# Editing a minibinder against a bacterial cupin

The starting design is a helical minibinder of 77 residues that lays its third helix across a bacterial cupin type-1 domain-containing protein.

Target sequence: MKNIVCENEVEVQHLPGRDLQWLFTPEQNVSEAFSMNVVVIKPGCTVTPAHSHPEKEEVIYIVDGSGKTYINGYIYDVCKGTAVLFPKKSIHMLRNTGEVDMKVVCFFTPQATLADYEFHEQVVFPE

Starting design: GAKKFKSYKEMSELVEKLLKKYANDPEGYAEAIVEVLRVNAGSQYGYSAMMQVAYALQDDPEYFRKFLEAFNELKKQ

A model of the two together, with the target as the first chain:
Amino acid sequence: MKNIVCENEVEVQHLPGRDLQWLFTPEQNVSEAFSMNVVVIKPGCTVTPAHSHPEKEEVIYIVDGSGKTYINGYIYDVCKGTAVLFPKKSIHMLRNTGEVDMKVVCFFTPQATLADYEFHEQVVFPE
Amino acid sequence: GAKKFKSYKEMSELVEKLLKKYANDPEGYAEAIVEVLRVNAGSQYGYSAMMQVAYALQDDPEYFRKFLEAFNELKKQ
Repeated sequence: MKNIVCENEVEVQHLPGRDLQWLFTPEQNVSEAFSMNVVVIKPGCTVTPAHSHPEKEEVIYIVDGSGKTYINGYIYDVCKGTAVLFPKKSIHMLRNTGEVDMKVVCFFTPQATLADYEFHEQVVFPE
Repeated sequence: GAKKFKSYKEMSELVEKLLKKYANDPEGYAEAIVEVLRVNAGSQYGYSAMMQVAYALQDDPEYFRKFLEAFNELKKQ
């Protein structure tokens, strides 16, 4: 039973502009309450396309770096130590506006076995 | 049919191959991706496959819109 996970042991998904590591997912059957990943976003890159989670809340915590988050039409500054709540159905994006990698821990609750995404292809980060 | 993935490379290669196969058929791509996601439900590969699909399609808004309409209907079963 794997209650402890080190990032360096987790396979990395390489996406344009960011790297993603899933630390806890439903298939592991370690947590019933949430899923958890770590994202590293390169300077100047934005997590796109804009999306929402109809059945989940998402909480992110900025471990390092700085940038801006979009929530339902509003832009907020974020930096190391910032926690952000994305309520169910909120349309959100996150952008690294700094000069170093932005490292983010993301929690999703409750768990869902099928992807719980709505994409809002017409919504773009301003600028 | 679709198989459970053992790596992001395996997942990425299939998702890309399917996009080429259905390049002019967003509804067919949606059907294929729904099957992939169902077989890989709850795994990191299932969670991540949809984001990879969305990244690939975001630069073709008309294809993406048609894909999403079909995908959202199909996932209701």

Along helix 3, binder Q44, Y47 and S48 gather around the target's strand residue W22, while binder A54 and Q58 meet the target's loop residue P49. Helix 4 helps cover target F119, and Y8 in helix 1 lies along target E11 to Q13. All structures and binding effects here are computed predictions, not experimental findings.

Each mutant is compared with its parent, the best design up to that point. Edited positions always belong to the binder.

## S to M at position 48, A to S at position 54

This pair of helix 3 edits gives a predicted loss. In the parent, S48 hydrogen-bonds to target Q13 and W22, and A54 rests against target P49 and F119. The mutant cannot be placed reliably, so its contacts offer no explanation.

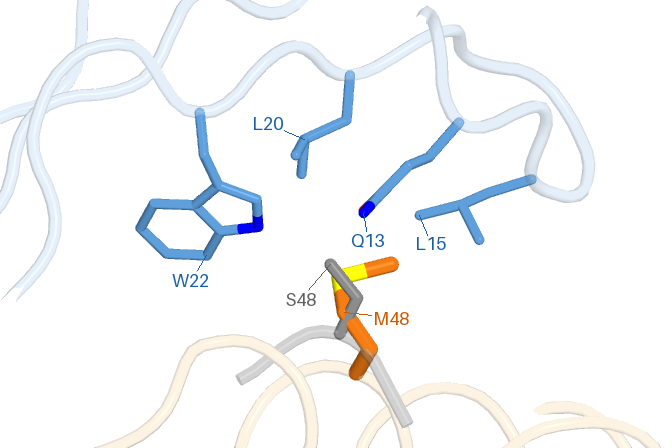
S to M at position 48, with the old side chain gray, the new one orange, and target Q13, L15, L20 and W22 blue. Here and below, any dashes link polar atoms that lie close in one sampled model; the text goes by what most predictions agree on, which may be fewer bonds.

## S to D at position 48

Aspartate at position 48 also brings a predicted loss, again with an uncertain placement. A charge may be costly where serine bonded to target Q13 and W22, since charged groups give up their surrounding water reluctantly.

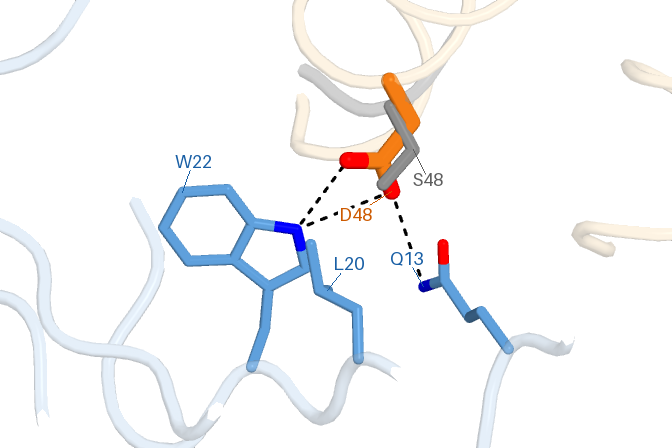
S to D at position 48, near target Q13, L20 and W22.

## Y to S at position 8, K to I at position 75

Together these edits produce a predicted gain, and the mutant becomes the parent. Binder S8 keeps tyrosine's backbone hydrogen bond to target E11 and its contact with Q13, but leaves target V12. In helix 4, I75 settles against target A115, which lysine only grazed. Binder Q44 gains hydrogen bonds to target Q13 and E27, while binder S48 loses its bond to target W22. Neither edit can be credited alone.

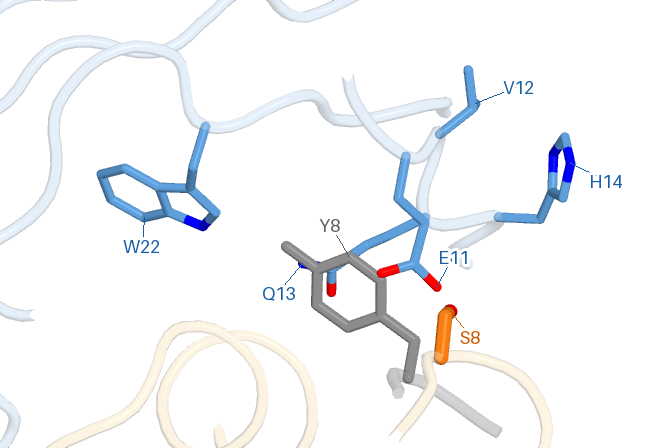
Y to S at position 8, beside target E11, V12, Q13 and H14.

## A to M at position 54, R to Q at position 65

The result of this pair is a predicted loss. M54 meets the same target residues as alanine, P49 and F119, while Q65 in helix 4 gives up arginine's salt bridge to target E121. Binder Q58 and F71 also lose contact with target P49 and Y117, respectively. Either crowding or the missing charge pair could be responsible.

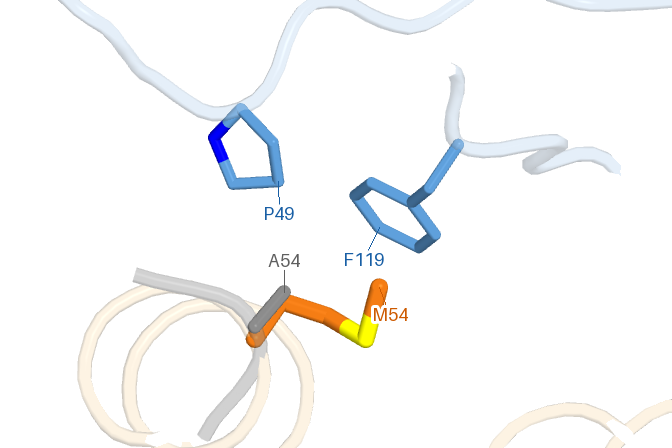
A to M at position 54, with target P49 and F119.

## Q to F at position 44

Phenylalanine at position 44 leads to a predicted loss. The ring keeps contact with target W22 and adds T25 and Q28, but cannot make glutamine's hydrogen bond to target Q13. That polar link seems to be worth more than the added surface.

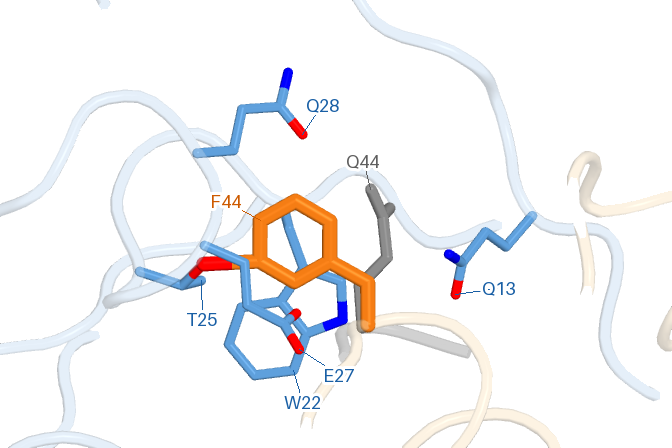
Q to F at position 44, among target Q13, W22, T25, E27 and Q28.

## Q to Y at position 52

A predicted gain follows from tyrosine at position 52, and the edit is carried forward. From helix 3, glutamine reached target P16, whereas tyrosine covers both L15 and P16. An aromatic ring plausibly suits this nonpolar patch, enough to offset binder M51 losing contact with target Y117 and F119.

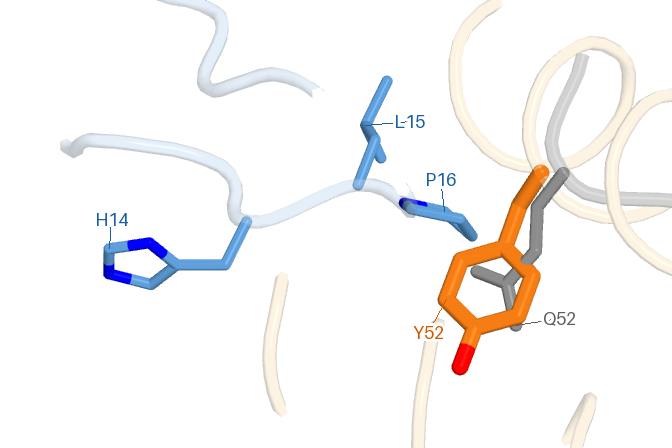
Q to Y at position 52, beside target H14, L15 and P16.

## Q to F at position 44, with Y52 present

On the new parent, this edit again gives a predicted loss. F44 touches target W22 and T25 as glutamine does, and adds a backbone hydrogen bond to target E27. The bond to target Q13 disappears once more, strengthening the inference that it matters.

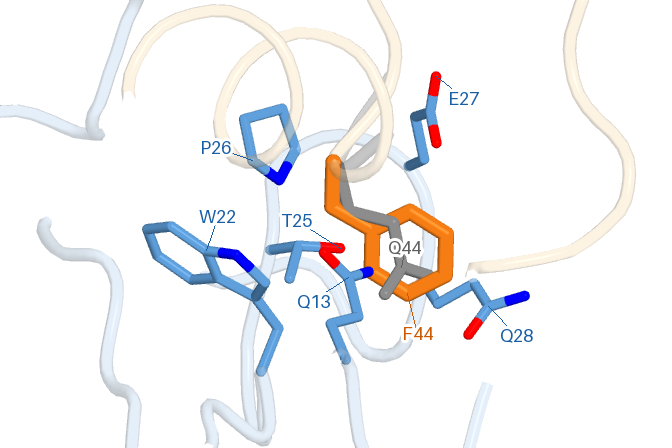
Q to F at position 44, with target Q13, W22, T25 and E27.

## S to V at position 8

Valine at position 8 registers a predicted loss. It stays against target Q13 but lacks serine's backbone hydrogen bond to target E11. A side chain can affect a backbone bond indirectly, and branched valine may shift how helix 1 sits.

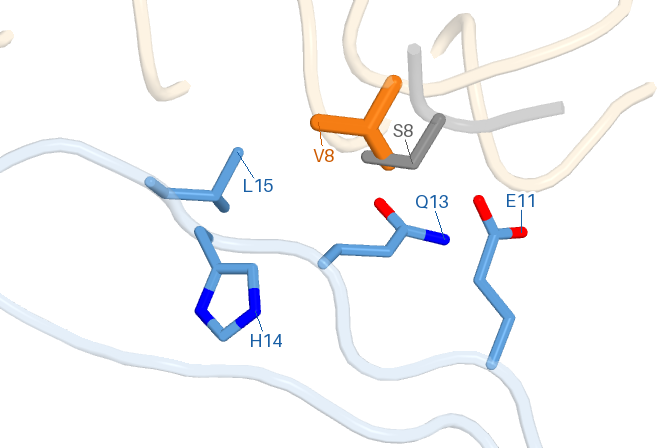
S to V at position 8, near target E11, Q13, H14 and L15.

## Q to K at position 44, Q to E at position 58

These charged replacements yield a predicted loss. K44 contacts target W22 and E27 but drops the hydrogen bond to target Q13. Farther along helix 3, E58 retains the bond to target T48, with less packing there. The missing bond fits the earlier pattern, although either new charge could contribute.

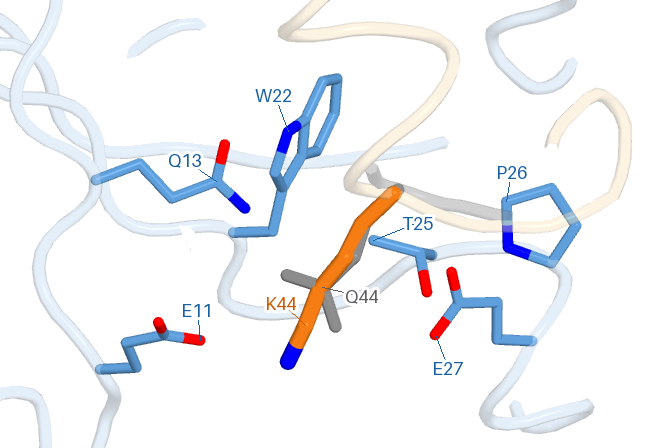
Q to K at position 44, among target Q13, W22, T25 and E27.

## S to N at position 43

With asparagine at position 43, predicted binding is essentially unchanged, and the parent stays. Serine, in the loop before helix 3, leans on target E27, while asparagine only brushes it. This contact probably contributes little.

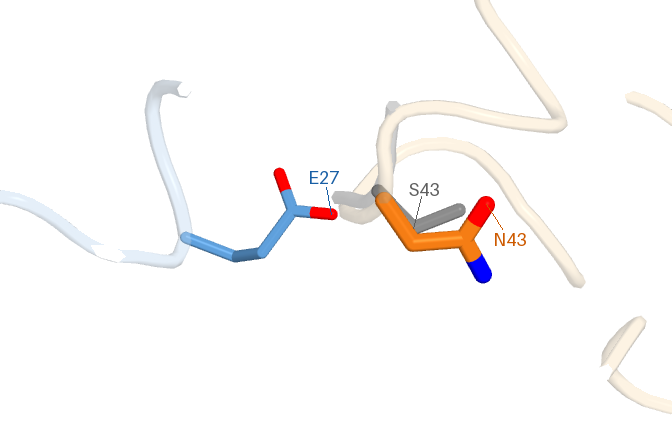
S to N at position 43, beside target E27.

## Y to Q at position 47, Y to N at position 55

Replacing both helix 3 tyrosines causes a large predicted loss. Y47 spans target W22, A112, T113 and Y117; glutamine trades the last two for target P26. N55 still meets target P16, but binder M50 loses target L114 and Y117. New hydrogen bonds elsewhere apparently cannot make up for the aromatic surface, though each ring's share is unknown.

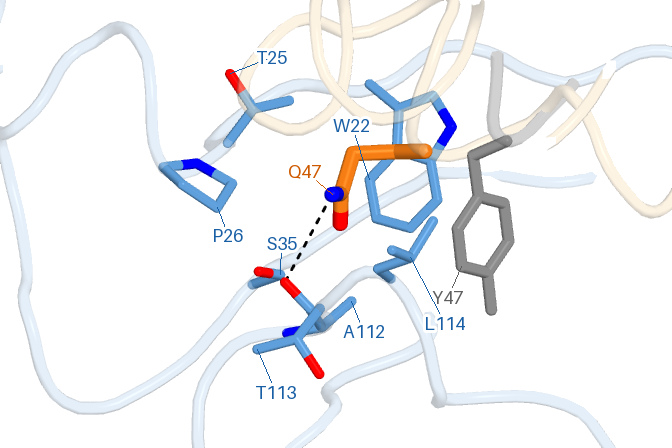
Y to Q at position 47, with target W22, P26, A112 and T113.

## M to Q at position 51, I to K at position 75

This combination earns a predicted gain and becomes the parent. In helix 3, M51 touched target L15, whereas Q51 lies against target Y117. The restored K75 keeps isoleucine's contact with target A115 and adds a hydrogen bond to the backbone of target Y117. Closer engagement of that loop may explain the gain, but the edits are not separated.

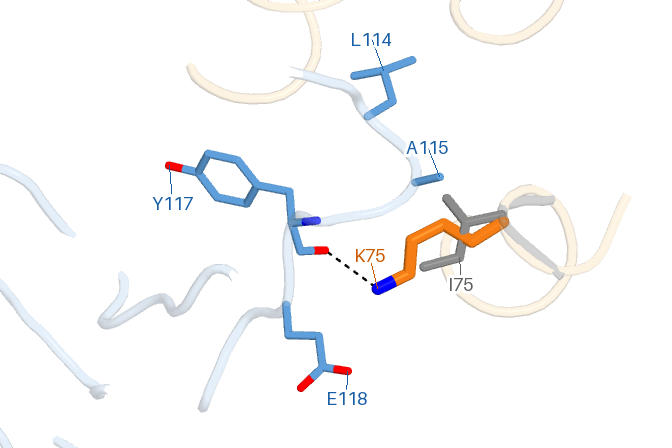
I to K at position 75, near target L114, A115, Y117 and E118.

## Q to Y at position 44, Y to N at position 47

A large predicted loss accompanies these edits, and no dependable binding arrangement emerges. They remove both the glutamine that bonds to target Q13 and the ring that spans target W22 to Y117, which may leave the start of helix 3 poorly anchored.

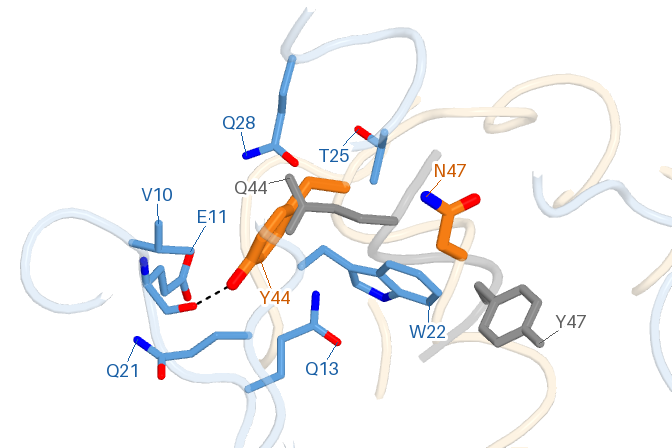
Q to Y at position 44 and Y to N at position 47, with target E11, Q13, W22 and T25.

## Y to Q at position 52, L to S at position 68

The mutant carrying this pair suffers a large predicted loss. Q52 lets go of target L15 and P16. In helix 4, S68 exchanges leucine's packing against target F119 and E121 for a hydrogen bond to E121. Both edits remove nonpolar contact, which a new salt bridge from binder K4 to target E27 does not appear to repay.

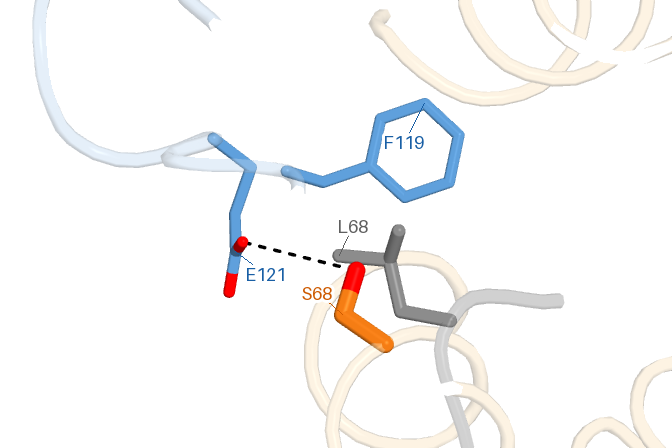
L to S at position 68, beside target F119 and E121.

## S to Y at position 8, Q to H at position 51

These two edits bring a large predicted loss. Y8 keeps serine's contacts, extends to target H14 and L15, and bonds to the backbone of H14. H51 stays against target Y117 and adds hydrogen bonds to it and to target R18. The contacts do not explain this outcome: a busier interface need not be a more favorable one.

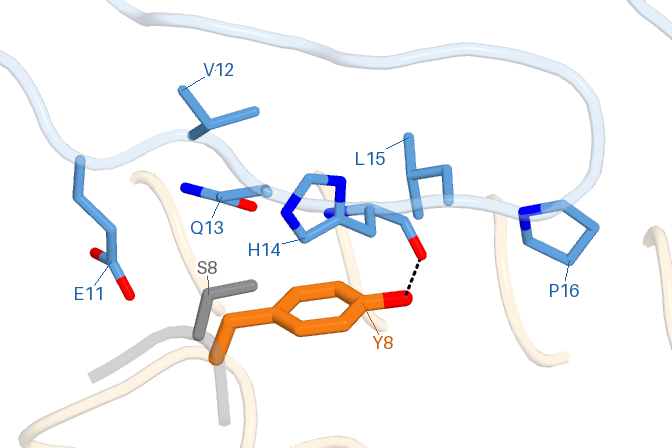
S to Y at position 8, along target E11 through P16.

## F to L at position 71

Leucine at position 71 is enough for a large predicted loss. The parent's phenylalanine reaches from helix 4 to target F119, while leucine finds no lasting partner. Binder M50 and L68 also slip from target L114 and E121, respectively. Both side chains are hydrophobic, so the ring's reach and shape probably matter.

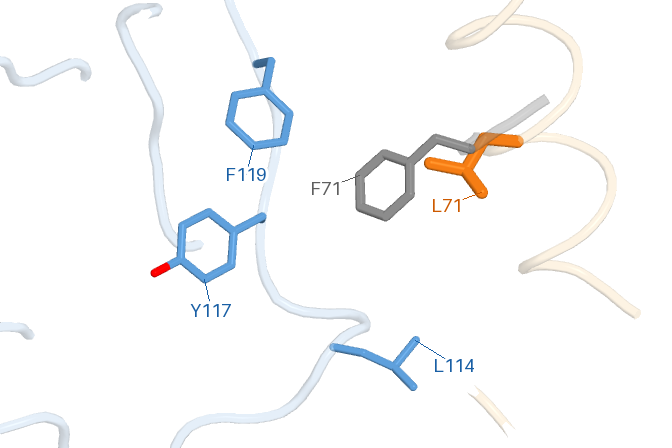
F to L at position 71, with target L114, Y117 and F119.

## Q to K at position 44, Y to Q at position 52

Combining these edits results in a predicted loss. K44 remains against target W22 and T25 without bonding to target Q13, and Q52 holds target P16 but not L15. Each removes an interaction that earlier single edits suggest is useful.

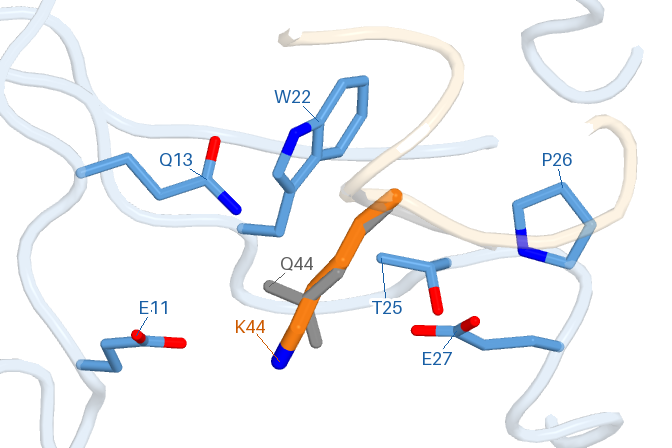
Q to K at position 44, near target Q13, W22, T25 and E27.

## S to M at position 48

On its own, methionine at position 48 produces a large predicted loss. It touches target Q13 and L15 but sacrifices serine's hydrogen bond to Q13. Taken with the aspartate mutant, this suggests a site suited to a small, neutral, polar side chain.

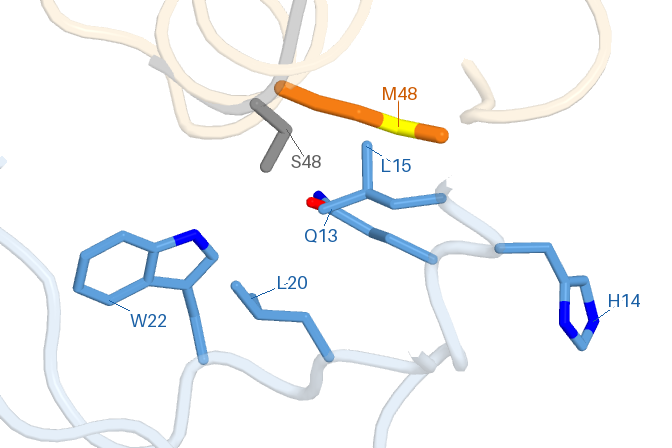
S to M at position 48, among target Q13, L15, L20 and W22.

## K to R at position 9, F to L at position 71

This pairing shows a large predicted loss. In helix 1, R9 loses lysine's marginal contact with target E11, and L71 again fails to hold target F119. Since the edit at position 71 causes a large predicted loss alone, it is the likelier cause.

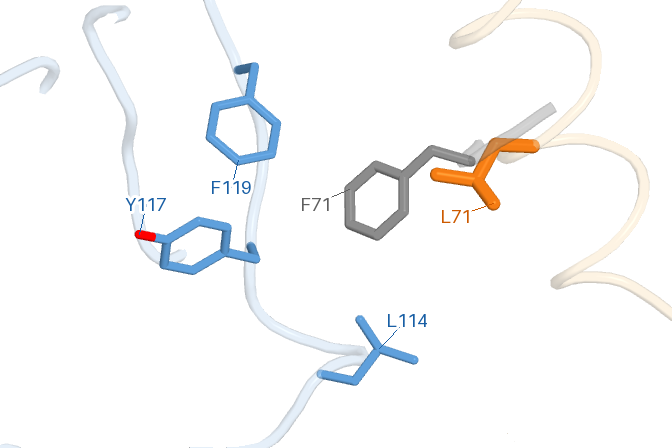
F to L at position 71, near target L114, Y117 and F119.

## The final design

The best design overall is the mutant made by M to Q at position 51 and I to K at position 75.

Final sequence: GAKKFKSSKEMSELVEKLLKKYANDPEGYAEAIVEVLRVNAGSQYGYSAMQYVAYALQDDPEYFRKFLEAFNELKKQ

It differs from the start by Y to S at position 8, M to Q at position 51 and Q to Y at position 52, with position 75 back to lysine. It shows a large predicted gain over the starting design, and its interface is modelled with confidence.

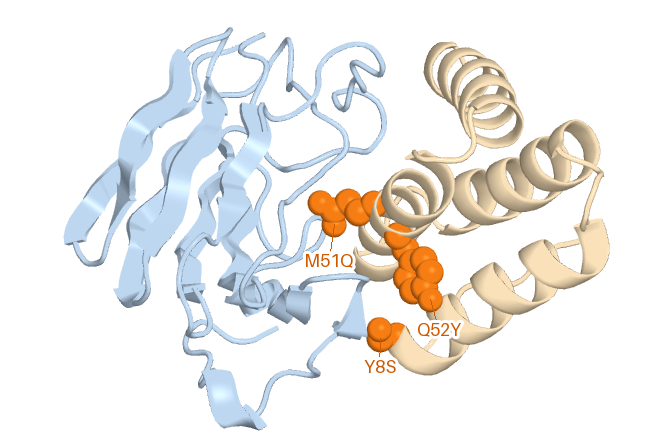
The final complex, with the target pale blue, the binder pale orange, and side chains that differ from the start as orange spheres.

## What this target wants from a binder

The predictions favor neutral hydrogen-bonding partners for target Q13: glutamine at binder position 44 and a small serine at 48. Nearby, serine is the preferred residue tried at position 8, where the backbone bonds to target E11.

They also favor aromatic rings on the target's nonpolar surfaces. Binder Y52 covers target L15 and P16, and binder F71 reaches target F119, both supported by single edits. Paired edits give less direct support for binder Y47 between target W22 and Y117, binder L68 against target F119, and binder Q51 and K75 beside target Y117.

The changes to avoid, by these predictions, are an aromatic ring or lysine at position 44, bulk or negative charge at 48, and smaller replacements for the interface rings. Extra contact area tends not to pay when it costs a hydrogen bond to target Q13.